Researcher: The target is a helix-turn-helix transcriptional regulator from Coprobacillaceae, possibly one domain of it. The binder is an antibody Fv, with each chain numbered sequentially from its first residue.
Target sequence: MSSKKLPLITLRKTRLKNNLRQKDIAYVLGCTTQYYSQLERGINVLSYDYATRLALMFNTTPDELFFEEYKKVYIKM
Starting heavy and light chains: VH: EVQLVESGGGLVQPGGSLRLSCVASGFTSDIIYMNWVRQAPGKGLEWLSYILIEINYKYYADSVKGRFTISRDNAKNSMYLQMNSLRAEDTAVYYCVRTVFESIGGRYFRLMDSWGQGTLVTVSS VL: DIVMTQSPLSLPVTPGEPASISCRSSQSLLYHGLNYLDWYLQKPGQSPQLLIYLASNRASGVPDRFSGSGSGTDFTLKISRVEAEDVGVYYCMQSYKGFTFGQGTRLEIK

Backbone model:
Amino acid sequence: MSSKKLPLITLRKTRLKNNLRQKDIAYVLGCTTQYYSQLERGINVLSYDYATRLALMFNTTPDELFFEEYKKVYIKM
Amino acid sequence: EVQLVESGGGLVQPGGSLRLSCVASGFTSDIIYMNWVRQAPGKGLEWLSYILIEINYKYYADSVKGRFTISRDNAKNSMYLQMNSLRAEDTAVYYCVRTVFESIGGRYFRLMDSWGQGTLVTVSS
Amino acid sequence: DIVMTQSPLSLPVTPGEPASISCRSSQSLLYHGLNYLDWYLQKPGQSPQLLIYLASNRASGVPDRFSGSGSGTDFTLKISRVEAEDVGVYYCMQSYKGFTFGQGTRLEIK
């Protein structure tokens, strides 16, 4: 599944800009730090549920938080 | 039962500073945002800032960014709003408000479920 | 930024009559089957209290005479029979991108 290999660059930049550790985000999502790391690295598929929770946490929308990843997929088509 | 009590309001001159406090009790949810919302006399409600308590993540409305700072006291279940460079238009009742993550059918949303009584800030010469 | 617009801003009502308040957002609040729109009532001298969440769900303790409807950008709060205790200012609020309140609708007994 090719979408699993798309790193979530905007999410990572947002986390780092806010001085948050991966374990802090994992806490909010209710998952392990390892699982969140795999989401951020594009190894695990980002579900609608996690996309929504991350966007709500950062006071933004799923489109805004994950737009760059969709743009990269679209361009490579 | 969640209870929120604001304090620290008062009269201050333009350009001055003031720190508001909110004491919260009855936190039973795992993920909680604490917010400041204000209401100028005879006017509507304006959201200002939140902090995500457990991970100390903060967000500000553009109207107060750079002038107001939200913070918390880990030991005391207290939240603060430091207000600097105050202007007459900052005159308002300031509310402390809890927001929680909730879900319906696995779909998530935020809910402002508890409001304090408010504390009045008057900015006047 | 999402702009929330309420109408009317003032709503005089005879007791026992219905009331309806409109709220519009500058962007759709519908995402993945949920409408991120809440309604609050601020009674005179009191803090705001939650009435309706996600457009149509009544909060705990809210009487059946209050109902919410709408989707996307257009939402309505209805009171089937206004009582004296319903006096106050009604606010809609979007929670999709940050938090934004409408201007408020002052409901008064005439």

Modeller: The structures and every effect on binding discussed here are computed, presumably reasonable guesses from a prediction model, and nothing has been measured.

Researcher: Take heavy Phe101Ile/light Gly98Phe first. Heavy Phe101, in the third heavy loop, packs against target Leu56 and Met57, while light Gly98, in the third light loop, makes a backbone hydrogen bond to target Asn59. Is binding diminished in this mutant?

Modeller: Yes, by a wide margin in the prediction, so the template stays as it is. Neither new residue is placed confidently against the target. Isoleucine is greasy but lacks the flat aromatic ring, which may matter here, though the pair can't be separated.

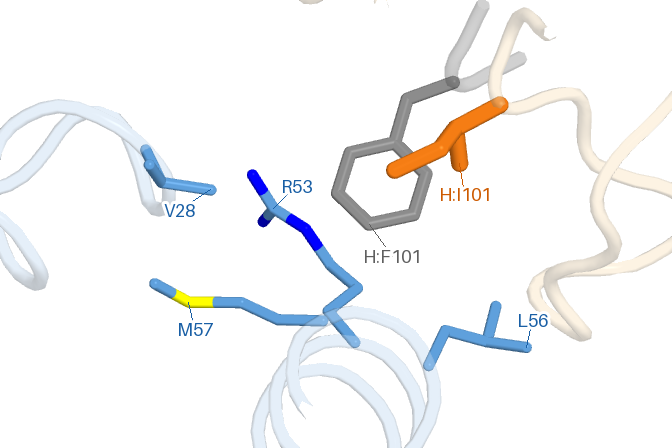
Close-up of heavy Phe101Ile, with the old side chain in gray, the new one in orange and target residues Val28, Arg53, Leu56 and Met57 in blue. Each close-up shows one of several predicted models, with close polar atoms joined by dashes; some don't hold up in repeat predictions, and the text doesn't count them.

Researcher: Now light Gly98Asn alone, at the glycine whose backbone bonds to target Asn59. Does it affect how the binder binds the target?

Modeller: It seems to: predicted binding weakens, and the template keeps its glycine. Oddly, the asparagine holds the backbone hydrogen bond, adds a side-chain one to target Asn59 and packs against it. The contacts don't explain the loss; perhaps any side chain is unwelcome where glycine had none.

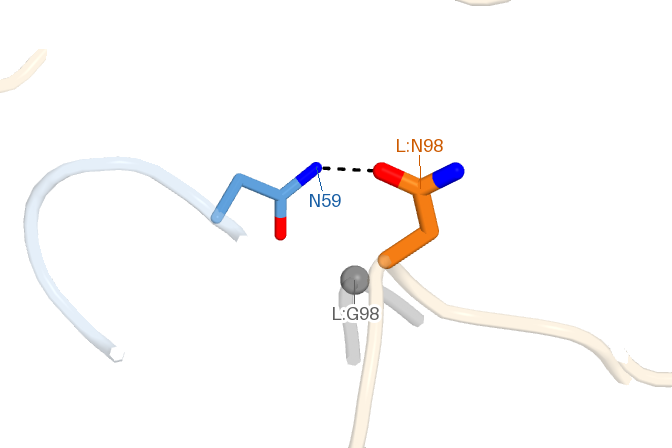
Close-up of light Gly98Asn beside target Asn59.

Researcher: Next, heavy Ile31Leu/Leu52Phe. Ile31, in the first heavy loop, packs on target Tyr27 and Val28; Leu52, in the second, packs on target Met57. Does that give the target a stronger partner than the template?

Modeller: No, a roughly equivalent one is predicted, and the template is kept. Leu31 now only grazes Tyr27, Val28 and Arg53, while Phe52 reaches Val28 as well as Met57. Greasy residues replace greasy residues, so a small net effect is plausible.

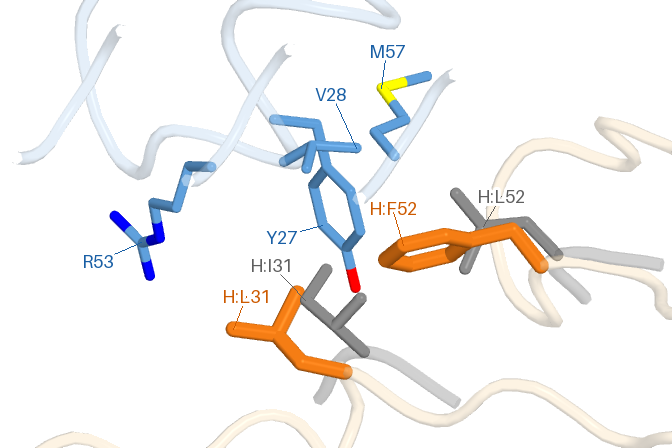
Close-up of heavy Ile31Leu and Leu52Phe near target Tyr27, Val28, Arg53 and Met57.

Researcher: What about heavy Phe101Tyr/Gly106Pro, both in the third heavy loop? Phe101 packs on target Leu56 and Met57, and Gly106 makes slight contact with target Asp49. Should I expect a boost in binding?

Modeller: No, expect a decline; the template is unchanged. Tyr101 gains a side-chain hydrogen bond to the backbone of target Arg53 and still packs on Leu56, but its packing on Met57 goes. Pro106 touches Asp49 as lightly as before. The added hydroxyl may suit this greasy spot poorly, but the proline could equally be to blame.

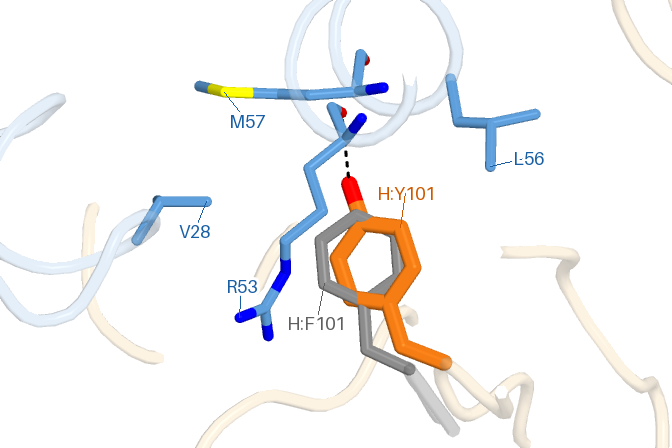
Close-up of heavy Phe101Tyr near target Val28, Arg53, Leu56 and Met57.

Researcher: Heavy Tyr108Pro, then. That tyrosine, also in the third heavy loop, lies against target Asp49 and Arg53. Does the mutant lose affinity?

Modeller: No, it is predicted to gain affinity, and Pro108 joins the template. Proline keeps Asp49 and Arg53 and adds packing on target Thr52 and Leu56, although light Lys97 stops packing on target Glu64. A compact, apolar side chain probably suits this stretch of helix, Leu56 especially.

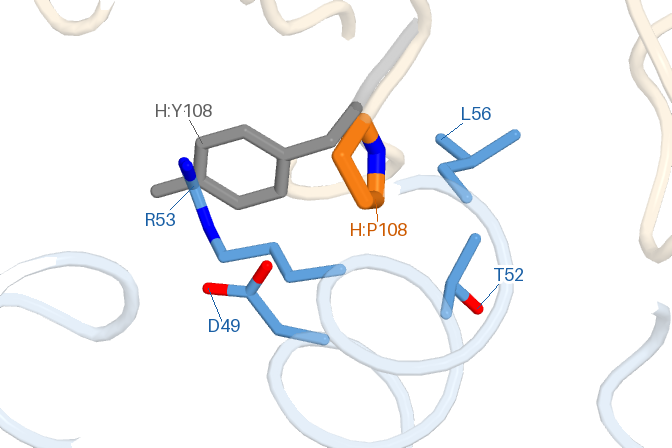
Close-up of heavy Tyr108Pro near target Asp49, Thr52, Arg53 and Leu56.

Researcher: On that new template, consider heavy Tyr57Leu/light Tyr96Phe. Heavy Tyr57, in the second heavy loop, packs on target Asn18, Leu20, Met57 and Phe58. Light Tyr96, in the third light loop, packs on target Thr61 and Pro62. Is binding diminished?

Modeller: No, it is enhanced in the prediction, and both swaps are carried forward. Leu57 keeps all its neighbors but Leu20, and Phe96 keeps both of its own. Heavy Tyr59 also picks up the backbone of target Phe58. Neither lost hydroxyl had a hydrogen bond to the target, so shedding them may cost little, but the credit can't be divided.

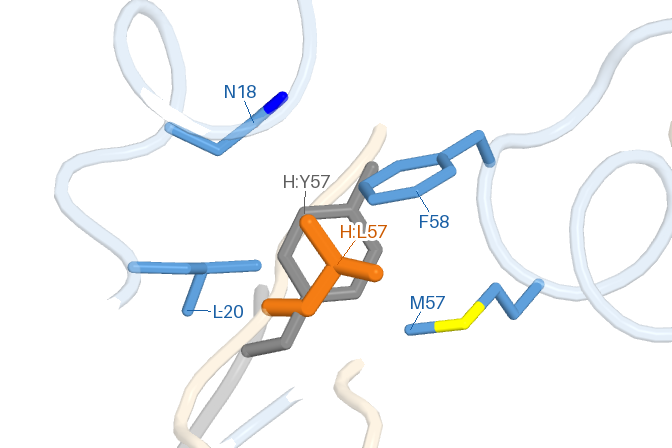
Close-up of heavy Tyr57Leu near target Asn18, Leu20, Met57 and Phe58.

Researcher: Back to heavy Ile31Leu, this time by itself. In the current template Ile31 packs on target Tyr27. Does the swap affect binding?

Modeller: It doesn't appear to, so isoleucine stays in the template. Leu31 packs on both Tyr27 and Val28 of the target. The two side chains are the same size and equally greasy, which fits a predicted tie.

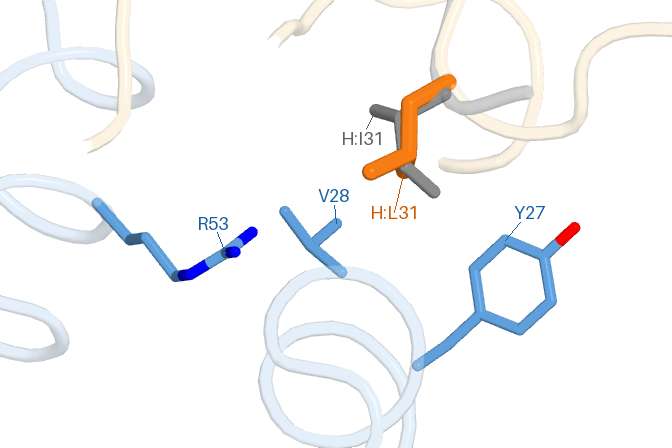
Close-up of heavy Ile31Leu near target Tyr27, Val28 and Arg53.

Researcher: Then heavy Ser103Thr/Arg110Lys, in the third heavy loop. Ser103 has no steady contact with the target; the Arg110 side chain hydrogen-bonds to the backbone of target Leu56 and packs on that residue. Is this a stronger partner than the template?

Modeller: No, about an equal one by prediction, and the template stands. Thr103 still finds no steady contact, and Lys110 repeats both of arginine's interactions with Leu56. Lysine is also long and positively charged, so it can plausibly stand in.

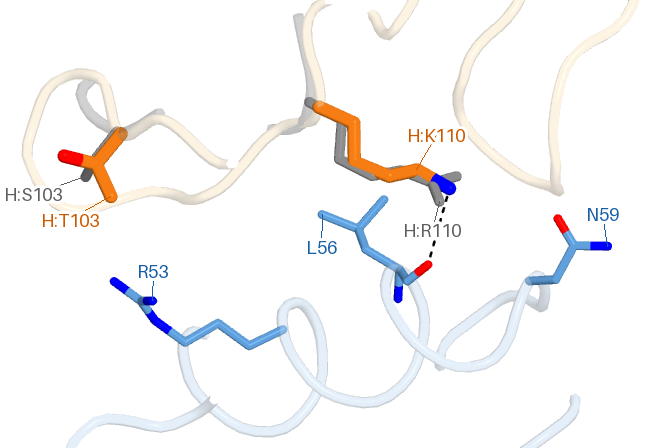
Close-up of heavy Ser103Thr and Arg110Lys near target Arg53, Leu56 and Asn59.

Researcher: And heavy Ile104Leu/Arg110Lys? Ile104 has no steady target contact either, and Arg110 holds Leu56 as before. Should I expect a boost?

Modeller: No, expect essentially no change, and no update to the template. Leu104 stays without a steady contact, and Lys110 again keeps the hydrogen bond and the packing. A like-for-like swap away from the target has little to alter.

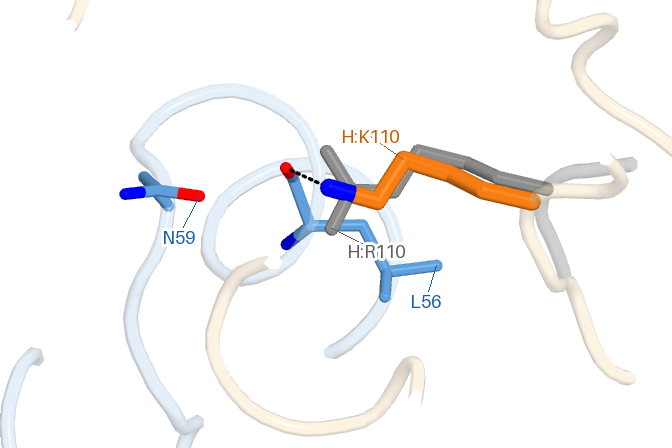
Close-up of heavy Arg110Lys near target Leu56 and Asn59.

Researcher: One more with that lysine: heavy Arg107Thr/Arg110Lys. Arg107 only brushes target Asp49, and Arg110 grips Leu56. Does this mutant lose affinity?

Modeller: No, affinity is about preserved in the prediction, and the template remains. Thr107 packs on target Tyr48 instead, and Lys110 holds Leu56 as arginine did. Since Arg107 made so little contact, its positive charge was probably contributing little.

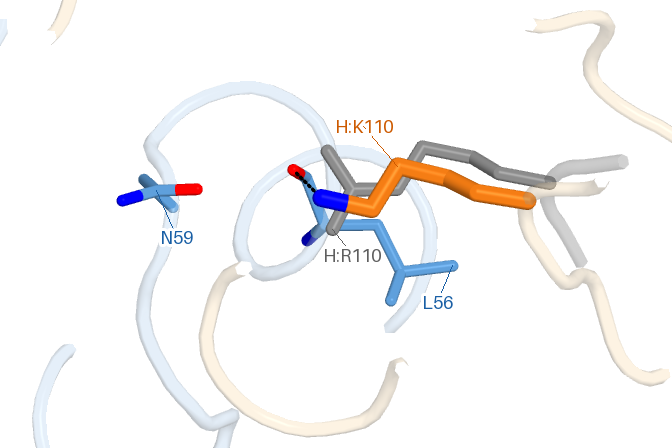
Close-up of heavy Arg110Lys, from the mutant that also carries Arg107Thr, near target Leu56 and Asn59.

Researcher: Now heavy Pro108Glu/light Gly98Gln. Pro108 packs on target Asp49, Thr52 and Arg53; Gly98 makes its backbone hydrogen bond to Asn59. Is binding diminished?

Modeller: Yes, severely, by prediction, and the template is untouched. Glu108 forms a salt bridge with target Arg53 but sits close to Asp49, and those like charges should repel. Gln98 keeps the backbone bond and packs on Asn59, yet heavy Tyr50 loses its hold on Met57 and Asn59. Which swap does more harm is unclear.

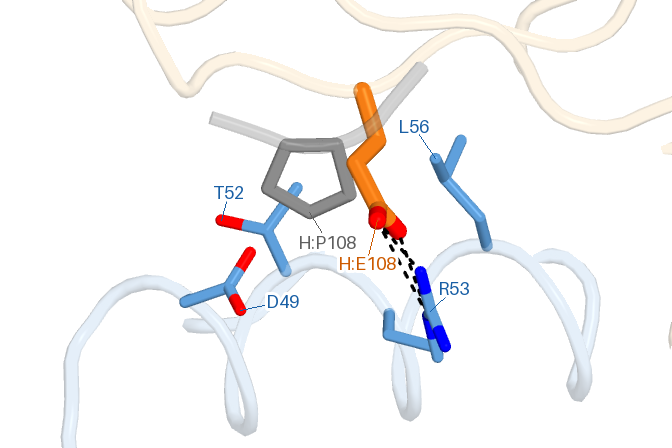
Close-up of heavy Pro108Glu near target Asp49, Thr52, Arg53 and Leu56.

Researcher: Try heavy Tyr33Phe/Asn56Gly. Tyr33, in the first heavy loop, packs on target Met57 in this template; Asn56, in the second, has no steady contact. Does this affect binding?

Modeller: It seems to: predicted binding improves, and both swaps enter the template. Phe33 still packs on Met57, and Gly56 still touches nothing steadily. Elsewhere, heavy Leu57 regains target Leu20 and Phe101 reaches Val28. A less polar ring may suit Met57 better, but glycine's share is unknown.

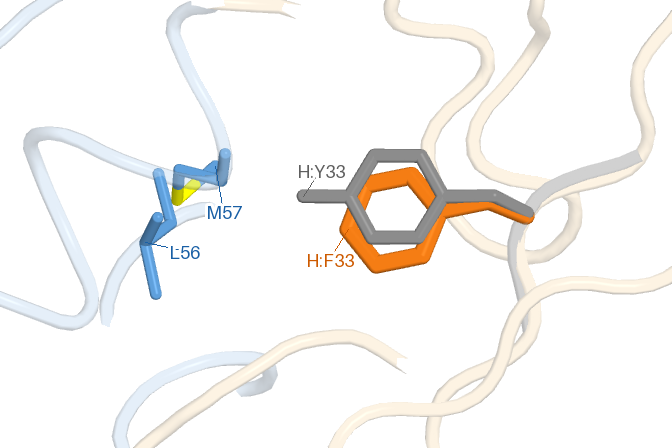
Close-up of heavy Tyr33Phe near target Leu56 and Met57.

Researcher: From there, heavy Phe101Gln/light Gly98Tyr. Phe101 now packs on target Val28, Arg53, Leu56 and Met57, while Gly98 just grazes Asn59. Is this a stronger partner?

Modeller: No, a far weaker one is predicted, and the template holds. Gln101 makes only slight contact with Arg53 and Leu56. Tyr98 does gain packing and a backbone hydrogen bond at Asn59. Polar glutamine is a poor replacement for an aromatic ring among greasy residues, though the light-chain swap may share the blame.

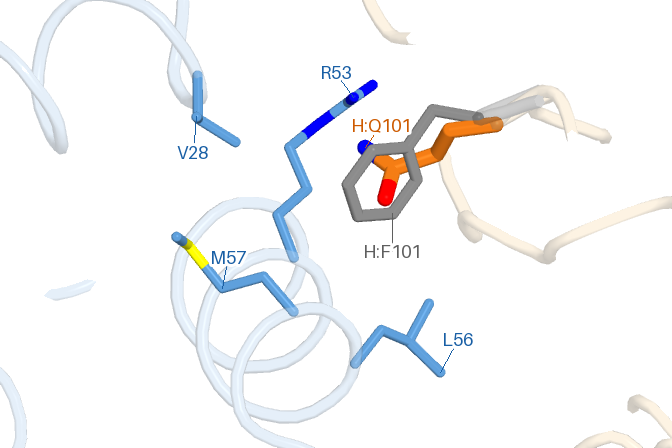
Close-up of heavy Phe101Gln near target Val28, Arg53, Leu56 and Met57.

Researcher: Heavy Leu57Phe, alone? Leu57 packs on target Asn18, Leu20, Met57 and Phe58. Should I expect a boost?

Modeller: No, expect a decline, with leucine kept in the template. Phe57 packs on the same four residues, so its own contacts don't explain the result. The ring's extra bulk may disturb its surroundings: heavy Tyr50 loses a hydrogen bond to the backbone of Asn59.

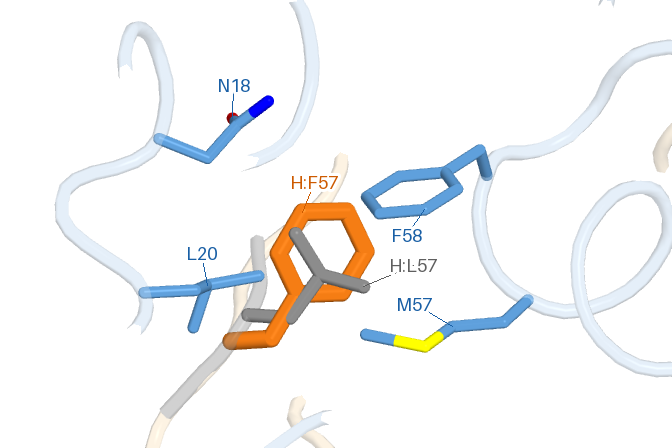
Close-up of heavy Leu57Phe near target Asn18, Leu20, Met57 and Phe58.

Researcher: Last, heavy Ile55Leu/light Gly98Ile. Ile55, in the second heavy loop, packs on target Leu20 and Asp24; Gly98 grazes Asn59. Does the mutant lose affinity?

Modeller: Yes, a large loss is predicted, and the template stays. Leu55 keeps its contacts and adds Val28, and Ile98 packs on Asn59, but heavy Tyr50 loses its backbone bond there and Leu57 lets go of Leu20. The new contacts evidently don't compensate, and the two swaps can't be told apart.

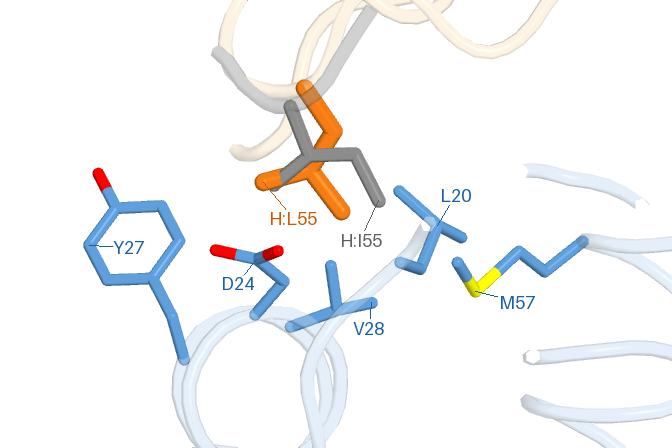
Close-up of heavy Ile55Leu near target Leu20, Asp24, Tyr27, Val28 and Met57.

Researcher: So where does the template end up?

Modeller: The overall best carries heavy Tyr33Phe/Asn56Gly/Tyr57Leu/Tyr108Pro and light Tyr96Phe, and is predicted to bind far better than the start.
Final heavy and light chains: VH: EVQLVESGGGLVQPGGSLRLSCVASGFTSDIIFMNWVRQAPGKGLEWLSYILIEIGLKYYADSVKGRFTISRDNAKNSMYLQMNSLRAEDTAVYYCVRTVFESIGGRPFRLMDSWGQGTLVTVSS VL: DIVMTQSPLSLPVTPGEPASISCRSSQSLLYHGLNYLDWYLQKPGQSPQLLIYLASNRASGVPDRFSGSGSGTDFTLKISRVEAEDVGVYYCMQSFKGFTFGQGTRLEIK

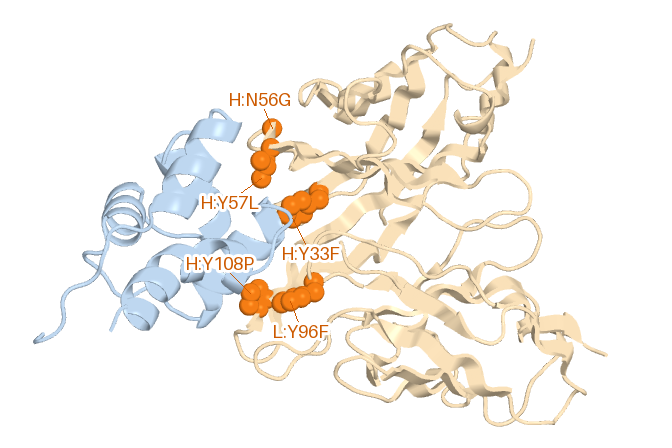
The whole final complex, with the target in pale blue, the binder in pale orange and the side chains that differ from the start as orange spheres.

Researcher: What does this target want from a binder?

Modeller: The predictions favor a greasy heavy-chain surface over target Val28, Leu56, Met57 and Phe58. Heavy 101 is best left as phenylalanine: isoleucine, tyrosine and glutamine all came in weaker mutants, though never alone. Heavy 57 favors leucine over phenylalanine, and heavy 108 favors proline over tyrosine; glutamate there looks risky beside Asp49. Heavy 31 accepts isoleucine or leucine. Phenylalanine at heavy 33 and light 96 looks suitable, but each arrived with a partner swap.

Polar anchors matter around the edges. Heavy 110 wants a long, positive side chain for the Leu56 backbone, and arginine and lysine look interchangeable. Heavy Tyr50 hydrogen-bonds around Asn59, and light Lys97 forms a salt bridge with Glu64; neither was varied. Above all, leave light 98 as glycine: asparagine alone weakened predicted binding, and all four mutants with other residues there fared far worse, each alongside a second swap. Extra contacts at one residue don't guarantee a better binder.